Designing a minibinder against a DUF3310 domain-containing protein

Our target is a DUF3310 domain-containing protein, with this sequence: MSVDLVNNPPHYSAFGFESLELLEKVFNLMPEKNMIFYIGNALKYSIRSKFKGNEIQDLKKIEFYIKRCSKLISEDFKIFESKEIMCYLTKISEKDFKLFLLINDIIHFALNPSQRNYNAVENHIKKYIRERI

We start from this minibinder: MTEAEKIDAAIDKVFEKFYKLARKAMKVARGDNGLSEEETKEFFEKGRKKARKLAAKIDELYERLEEVEEEQ

Folding the sequences together gives this model.
Amino acid sequence: MSVDLVNNPPHYSAFGFESLELLEKVFNLMPEKNMIFYIGNALKYSIRSKFKGNEIQDLKKIEFYIKRCSKLISEDFKIFESKEIMCYLTKISEKDFKLFLLINDIIHFALNPSQRNYNAVENHIKKYIRERI
Amino acid sequence: MTEAEKIDAAIDKVFEKFYKLARKAMKVARGDNGLSEEETKEFFEKGRKKARKLAAKIDELYERLEEVEEEQ
């Protein structure tokens, strides 16, 4: 089963890595594999949101895909800390600290998809969009 | 400890600082904190500068680790 995560241009490396590298690390750790399509798209649009000239549209797609996870919520299972993931996140943080925080929150939810973490990330996305309208 | 092990321990400590910063900043970004708009902007400006310094330190330490491992 494949997910549509490969639409990023091959030379797109504004953060110094190919986005698929980060996505694959996240997918390997996700307890709810049925969320992979939604989380993959949310992360894809997050990573490209500052570079494709349609930021608000991309941000609304993030919100859409995260809301699709609302019926797939489960118990907290895991500690979020992974050095591999954090290496990629530090590269994002160098360029855009607030985008890094949004992406980190999406990953936090992906790895621990509780109702509490869902509410937190959905509220974060709404706030992030509001600040840019 | 080997030089590589010392560098790896230093990397761990920088990541600890980065995790602390990220947890604190994420609460502010979510709006869970009661800060004013001005306090929030100041927090994010300081946070961005600290994150940039920590990320640069991580890059430097990994470069040093790679050099030490190539010498062996």

Everything I say about structures and binding comes from computational prediction rather than measurement.

After the replacement D32E, the predicted affinity for the target is much higher. Neither aspartate nor glutamate at this binder loop position keeps a steady contact with the target, and the binder's Phe18 actually loses touch with target Ser93, so the contacts don't explain the gain. This variant becomes the parent sequence.

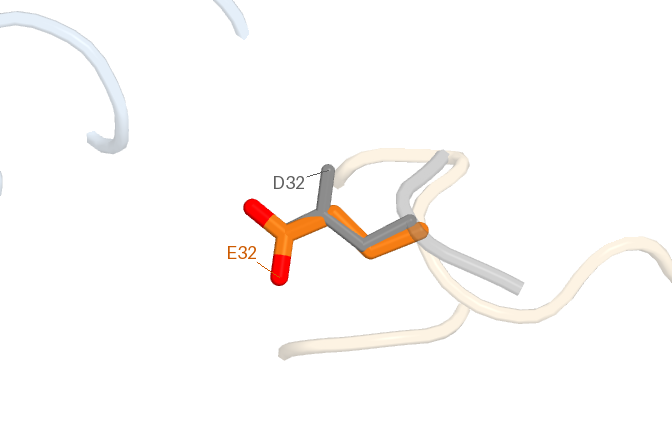
D32E has no target residue near enough to draw; in these close-ups the old side chain is gray, the new one orange and the target's residues blue. Here and below, any dashes link polar atoms that lie close in one sampled model; the discussion ignores those that don't recur across predictions.

The way I see it, F44Y is a non-event for predicted binding. In the binder's second helix, either ring lies against the target's Phe97, Lys98 and Leu101, and the extra hydroxyl seems to add little. We keep Phe44.

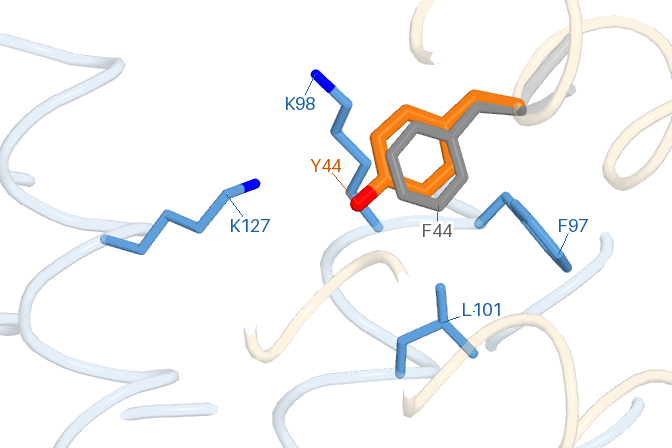
F44Y with target Phe97, Lys98, Leu101 and Lys127.

Here we examine M26Y, and predicted binding is greatly diminished. Met26, in the binder's first helix, rests on target Asn104 and Asp105. With tyrosine, the complex cannot be modelled reliably, so I can only suspect that a rigid ring fits poorly where a flexible chain did. The parent sequence stands.

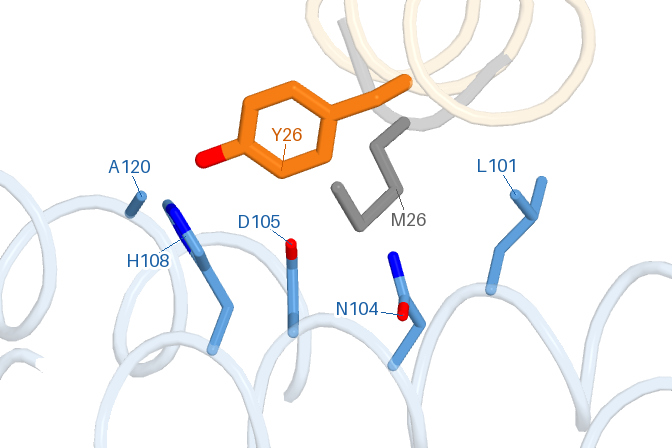
M26Y with target Leu101, Asn104, Asp105 and His108.

The outcome of Y19N is a more stable modelled complex. Tyr19, in the first helix, leans on target Glu81 and Met86, whereas asparagine only grazes Met86. The binder's Arg23 gives up its salt bridge to Glu81, but its Phe18 regains Ser93. Perhaps a smaller side chain lets the helix settle better. We carry Asn19 forward.

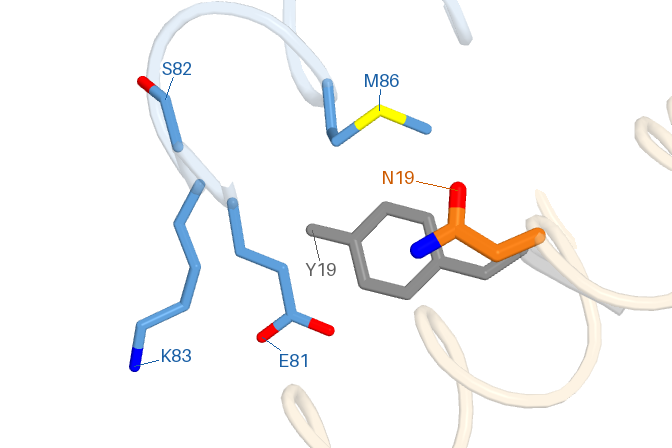
Y19N with target Glu81, Ser82, Lys83 and Met86.

After M26Y on this new parent sequence, the predicted affinity is again much lower. Methionine now reaches target Leu101, Asn104 and Asp105, and tyrosine keeps only Asp105, which supports the idea that the ring is an awkward fit. Met26 stays.

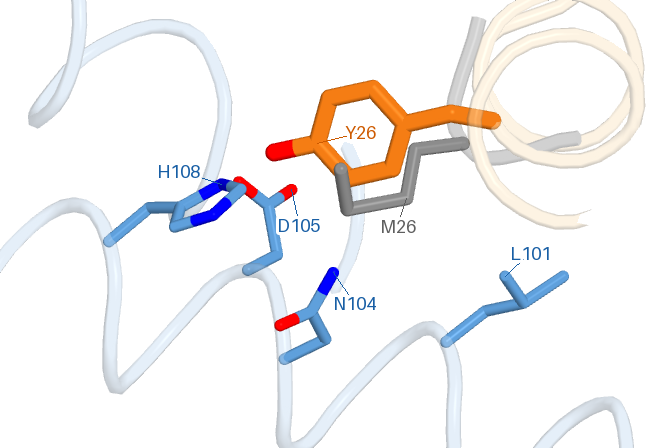
M26Y with target Leu101, Asn104, Asp105 and His108.

As I read it, A29H is a large loss for predicted binding. The binder's Ala29 sits against target His124, and histidine adds Lys127. But the binder's Met26 trades Asn104 and Asp105 for His124, and its Arg30 leaves Ala120. Even with a new contact from binder Arg52 to target Glu94, the extra bulk appears to unsettle this end of the first helix. We keep alanine.

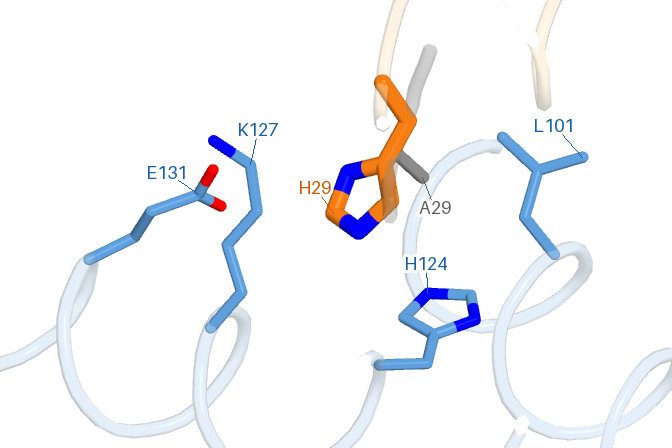
A29H with target Leu101, His124, Lys127 and Glu131.

Now consider N19I, which diminishes predicted binding. Isoleucine restores the packing on target Glu81 and Met86, and the salt bridge from binder Arg23 to Glu81 returns, while binder Met26 loses Leu101. Tyrosine and isoleucine both make more contact here than asparagine and both fare worse, suggesting that this spot prefers something small and polar. Asn19 remains.

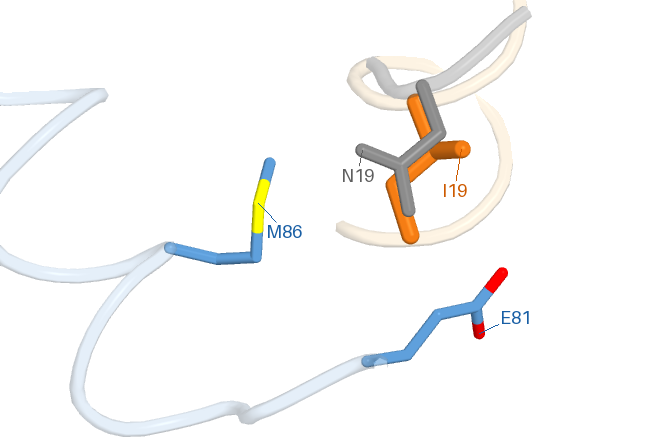
N19I with target Glu81 and Met86.

The outcome of D12R, R30K and R48V together is a strongly destabilized modelled complex. In the first helix, Asp12 had a salt bridge to target Lys83, while arginine, positive like that lysine, finds no steady partner. Arg30 paired with target Asp105 and lay on Ala120 and His124, but lysine touches only Lys127. In the second helix, valine adds target Ser93 and Glu94 to the Phe97 contact of Arg48. The whole binder shifts, pulling its Phe18 off Thr90 and Ser93 and its Leu21 off Phe97. I can't apportion the blame, and we adopt none of them.

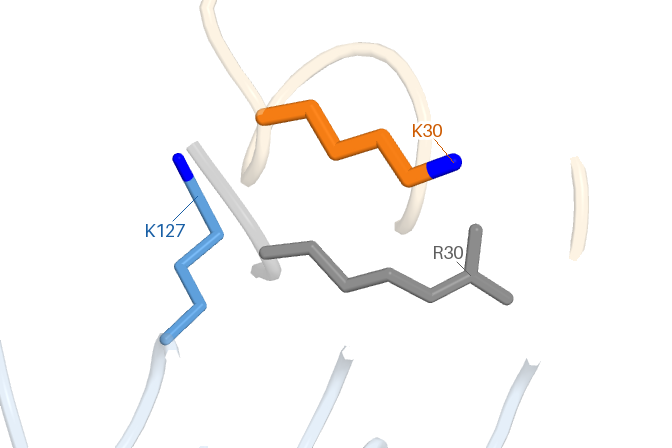
R30K with target Lys127, the old binder laid onto the new pose.

After R30V alone, the predicted affinity is much lower. Valine still touches target His124, and its backbone hydrogen-bonds to Lys127, but the Asp105 salt bridge and the Ala120 contact are gone. Arginine's reach and charge both seem to matter, and we keep it.

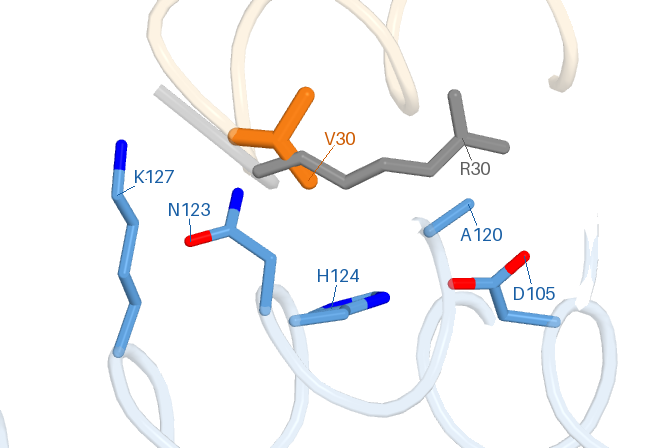
R30V with target Asp105, Ala120, His124 and Lys127.

To my eye, F44A is a heavy loss for predicted binding. Phenylalanine covers target Phe97, Lys98 and Leu101, while alanine hardly reaches even Phe97, presumably leaving that largely hydrophobic patch uncovered. Farther away, binder Asp59 loses a salt bridge to target Lys91. The parent sequence is unchanged.

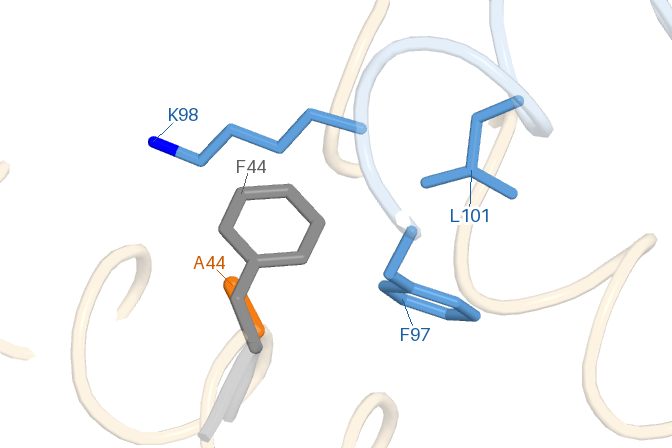
F44A with target Phe97, Lys98 and Leu101.

Here we take R30E, F44L and A51Y together, and predicted binding is sharply diminished. No trustworthy arrangement emerges, so I have no new contacts to describe. Glutamate would put a negative charge where Arg30 paired with target Asp105, leucine would cover less than Phe44, and tyrosine might crowd target Phe97, which Ala51 touches from the second helix. Any could contribute, and all are dropped.

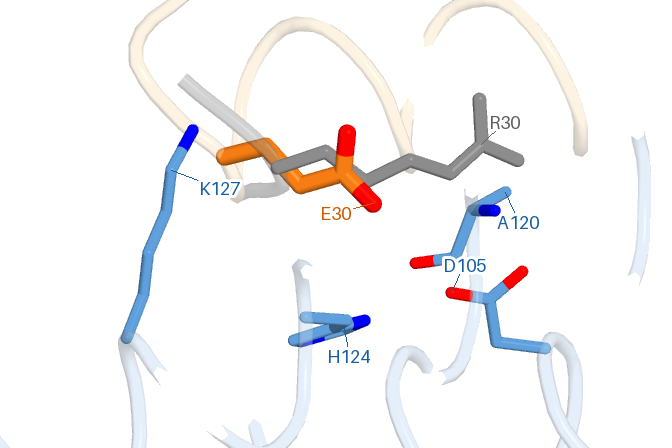
R30E with target Asp105, Ala120, His124 and Lys127.

The outcome of F18L is a far less stable modelled complex. From the first helix, Phe18 spans target Met86, Thr90, Ser93 and Phe100. Leucine holds only Met86 and Thr90, and the binder's Asp59 and Tyr62 let go of Lys91 and Cys87. Being hydrophobic is apparently not enough without the ring's reach, so Phe18 stays.

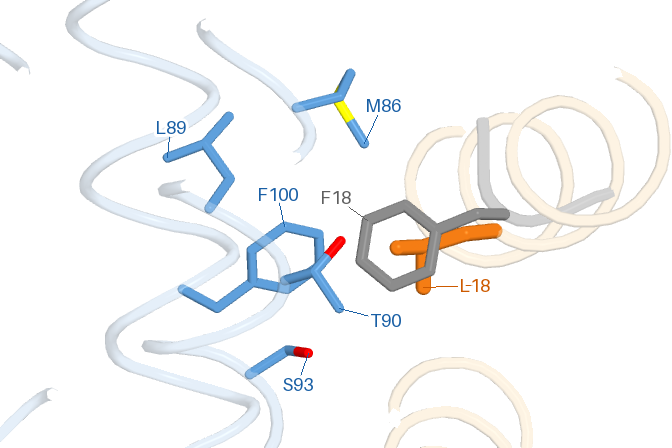
F18L with target Met86, Leu89, Thr90, Ser93 and Phe100.

After M26G, F44M and D59R together, the predicted affinity is higher. Glycine gives up the contacts of Met26, apart from brushing target Leu101. Met44 covers Phe97, Lys98 and Leu101 as phenylalanine did. Asp59, in the second helix, paired with target Lys91 but sat near the like-charged Glu94, and arginine turns that repulsion into a salt bridge with Glu94. Meanwhile, binder Phe18 gains Leu89 and binder Ala29 loses His124. The charge reversal is a tempting explanation, but no variant isolates it. All three replacements enter the parent sequence.

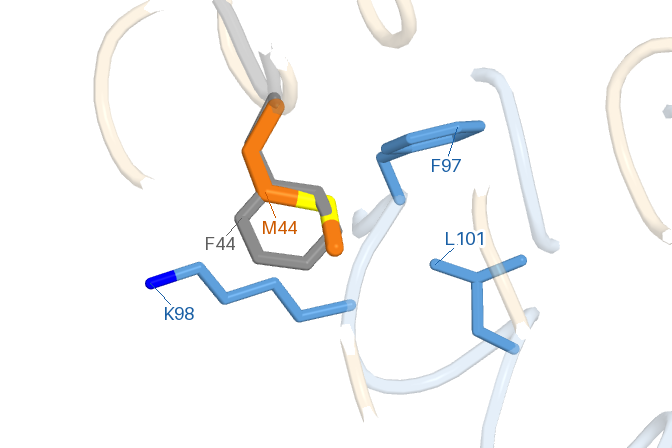
F44M with target Phe97, Lys98 and Leu101.

The way I see it, A55M is a loss for predicted binding. Ala55, in the second helix, nestles against target Thr90 and Glu94. Methionine keeps both and adds Lys91, but binder Phe18 loses Leu89, so the longer side chain may be propping the surfaces apart. We keep Ala55.

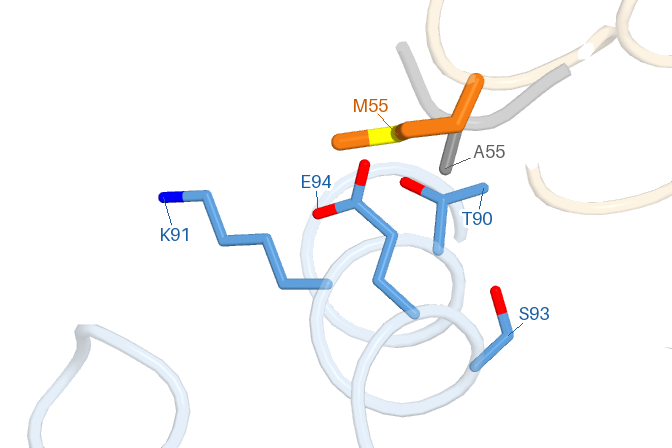
A55M with target Thr90, Lys91, Ser93 and Glu94.

Next we examine R48F, and predicted binding is essentially unaffected. The ring keeps arginine's contact with target Phe97 and adds Glu94 and Lys95, while binder Ala51 picks up Ser93. The extra contact brings no clear benefit, so Arg48 remains.

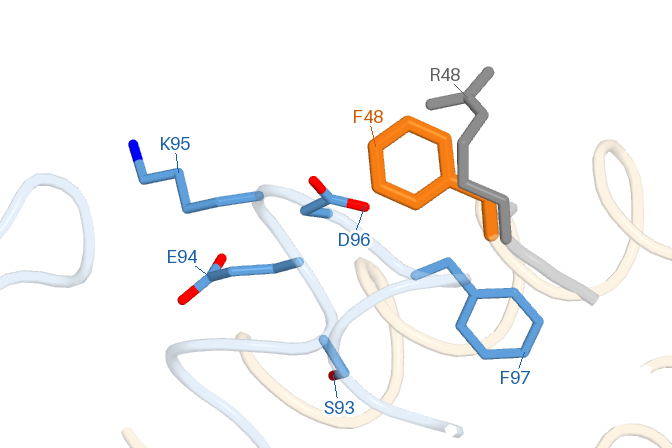
R48F with target Ser93, Glu94, Lys95, Asp96 and Phe97.

The outcome of F15Y, G31E and A55M together is a destabilized modelled complex. Phe15, in the first helix, lies on target Lys83, Met86 and Cys87, and tyrosine adds Thr90. In the loop, Gly31 only skims target Lys127, whereas glutamate rests on it and pairs with Arg130, though close to the negative Glu131. Met55 touches Thr90 and Glu94, as alanine did. Binder Phe18 again loses Leu89, and binder Tyr62 loses Cys87. Since A55M is unfavorable alone, it may account for the drop. The parent sequence stands.

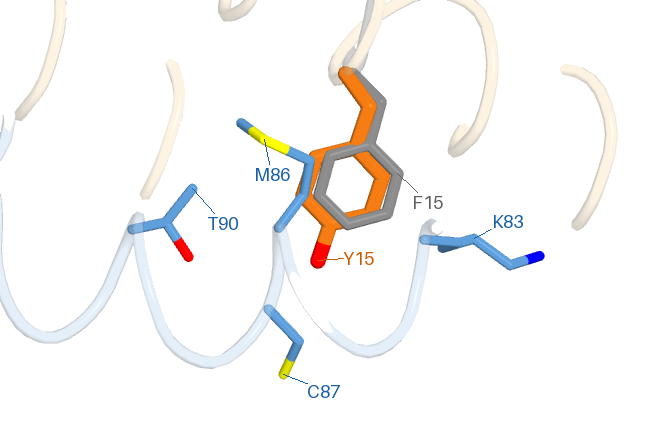
F15Y with target Lys83, Met86, Cys87 and Thr90.

After D12S, the predicted affinity is about the same. A hydrogen bond replaces the salt bridge to target Lys83, and binder Tyr62 slips off Cys87. A neutral polar partner seems adequate for this lysine, but with no gain we retain Asp12.

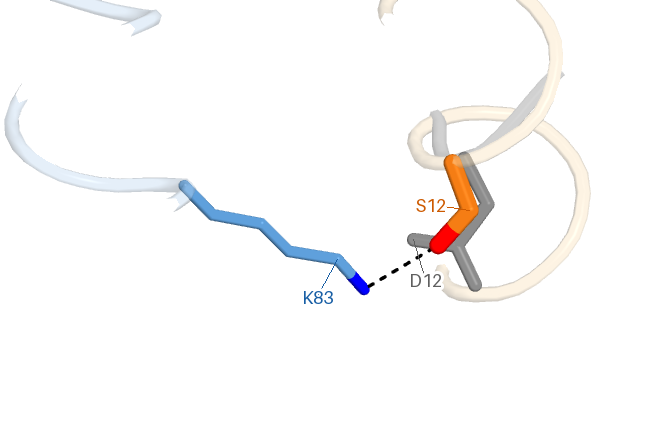
D12S with target Lys83.

The best design, then, carries Y19N, M26G, D32E, F44M and D59R. It is predicted to bind far better than the starting design, with a confidently modelled interface, and this is its sequence: MTEAEKIDAAIDKVFEKFNKLARKAGKVARGENGLSEEETKEFMEKGRKKARKLAAKIRELYERLEEVEEEQ

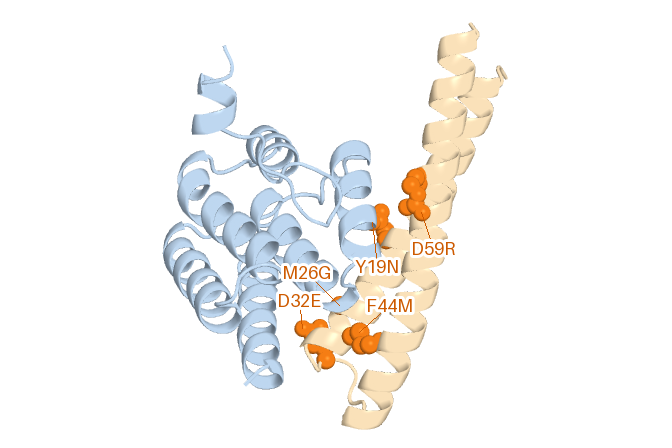
The final complex, with the target pale blue, the binder pale orange and the side chains that differ from the start as orange spheres.

So what does this target want? The predictions favor covering its hydrophobic helical face. The binder's Phe15 lies over Met86 and Cys87, and its Phe18, where leucine falls short, stretches from Met86 to Phe100. The target's Phe97 is surrounded by binder Leu21, Ala25, Arg48, Ala51 and residue 44, which needs a sizeable side chain such as phenylalanine, tyrosine or methionine.

Around that core, the predictions favor complementary polar groups on the binder: Arg30 for the target's Asp105, aspartate or serine at 12 for its Lys83, and Asn19, which in the final model hydrogen-bonds to its Glu81. Arg59 opposite Glu94 fits this pattern, though it is only tried in combination, and Glu32 helps for reasons the contacts don't reveal.

They argue against shrinking binder residues 18, 30 or 44 too far, and against tyrosine at 26, histidine at 29, methionine at 55 or a bulky hydrophobic group at 19. On this surface, a side chain that touches more of the target often does so at the expense of other contacts.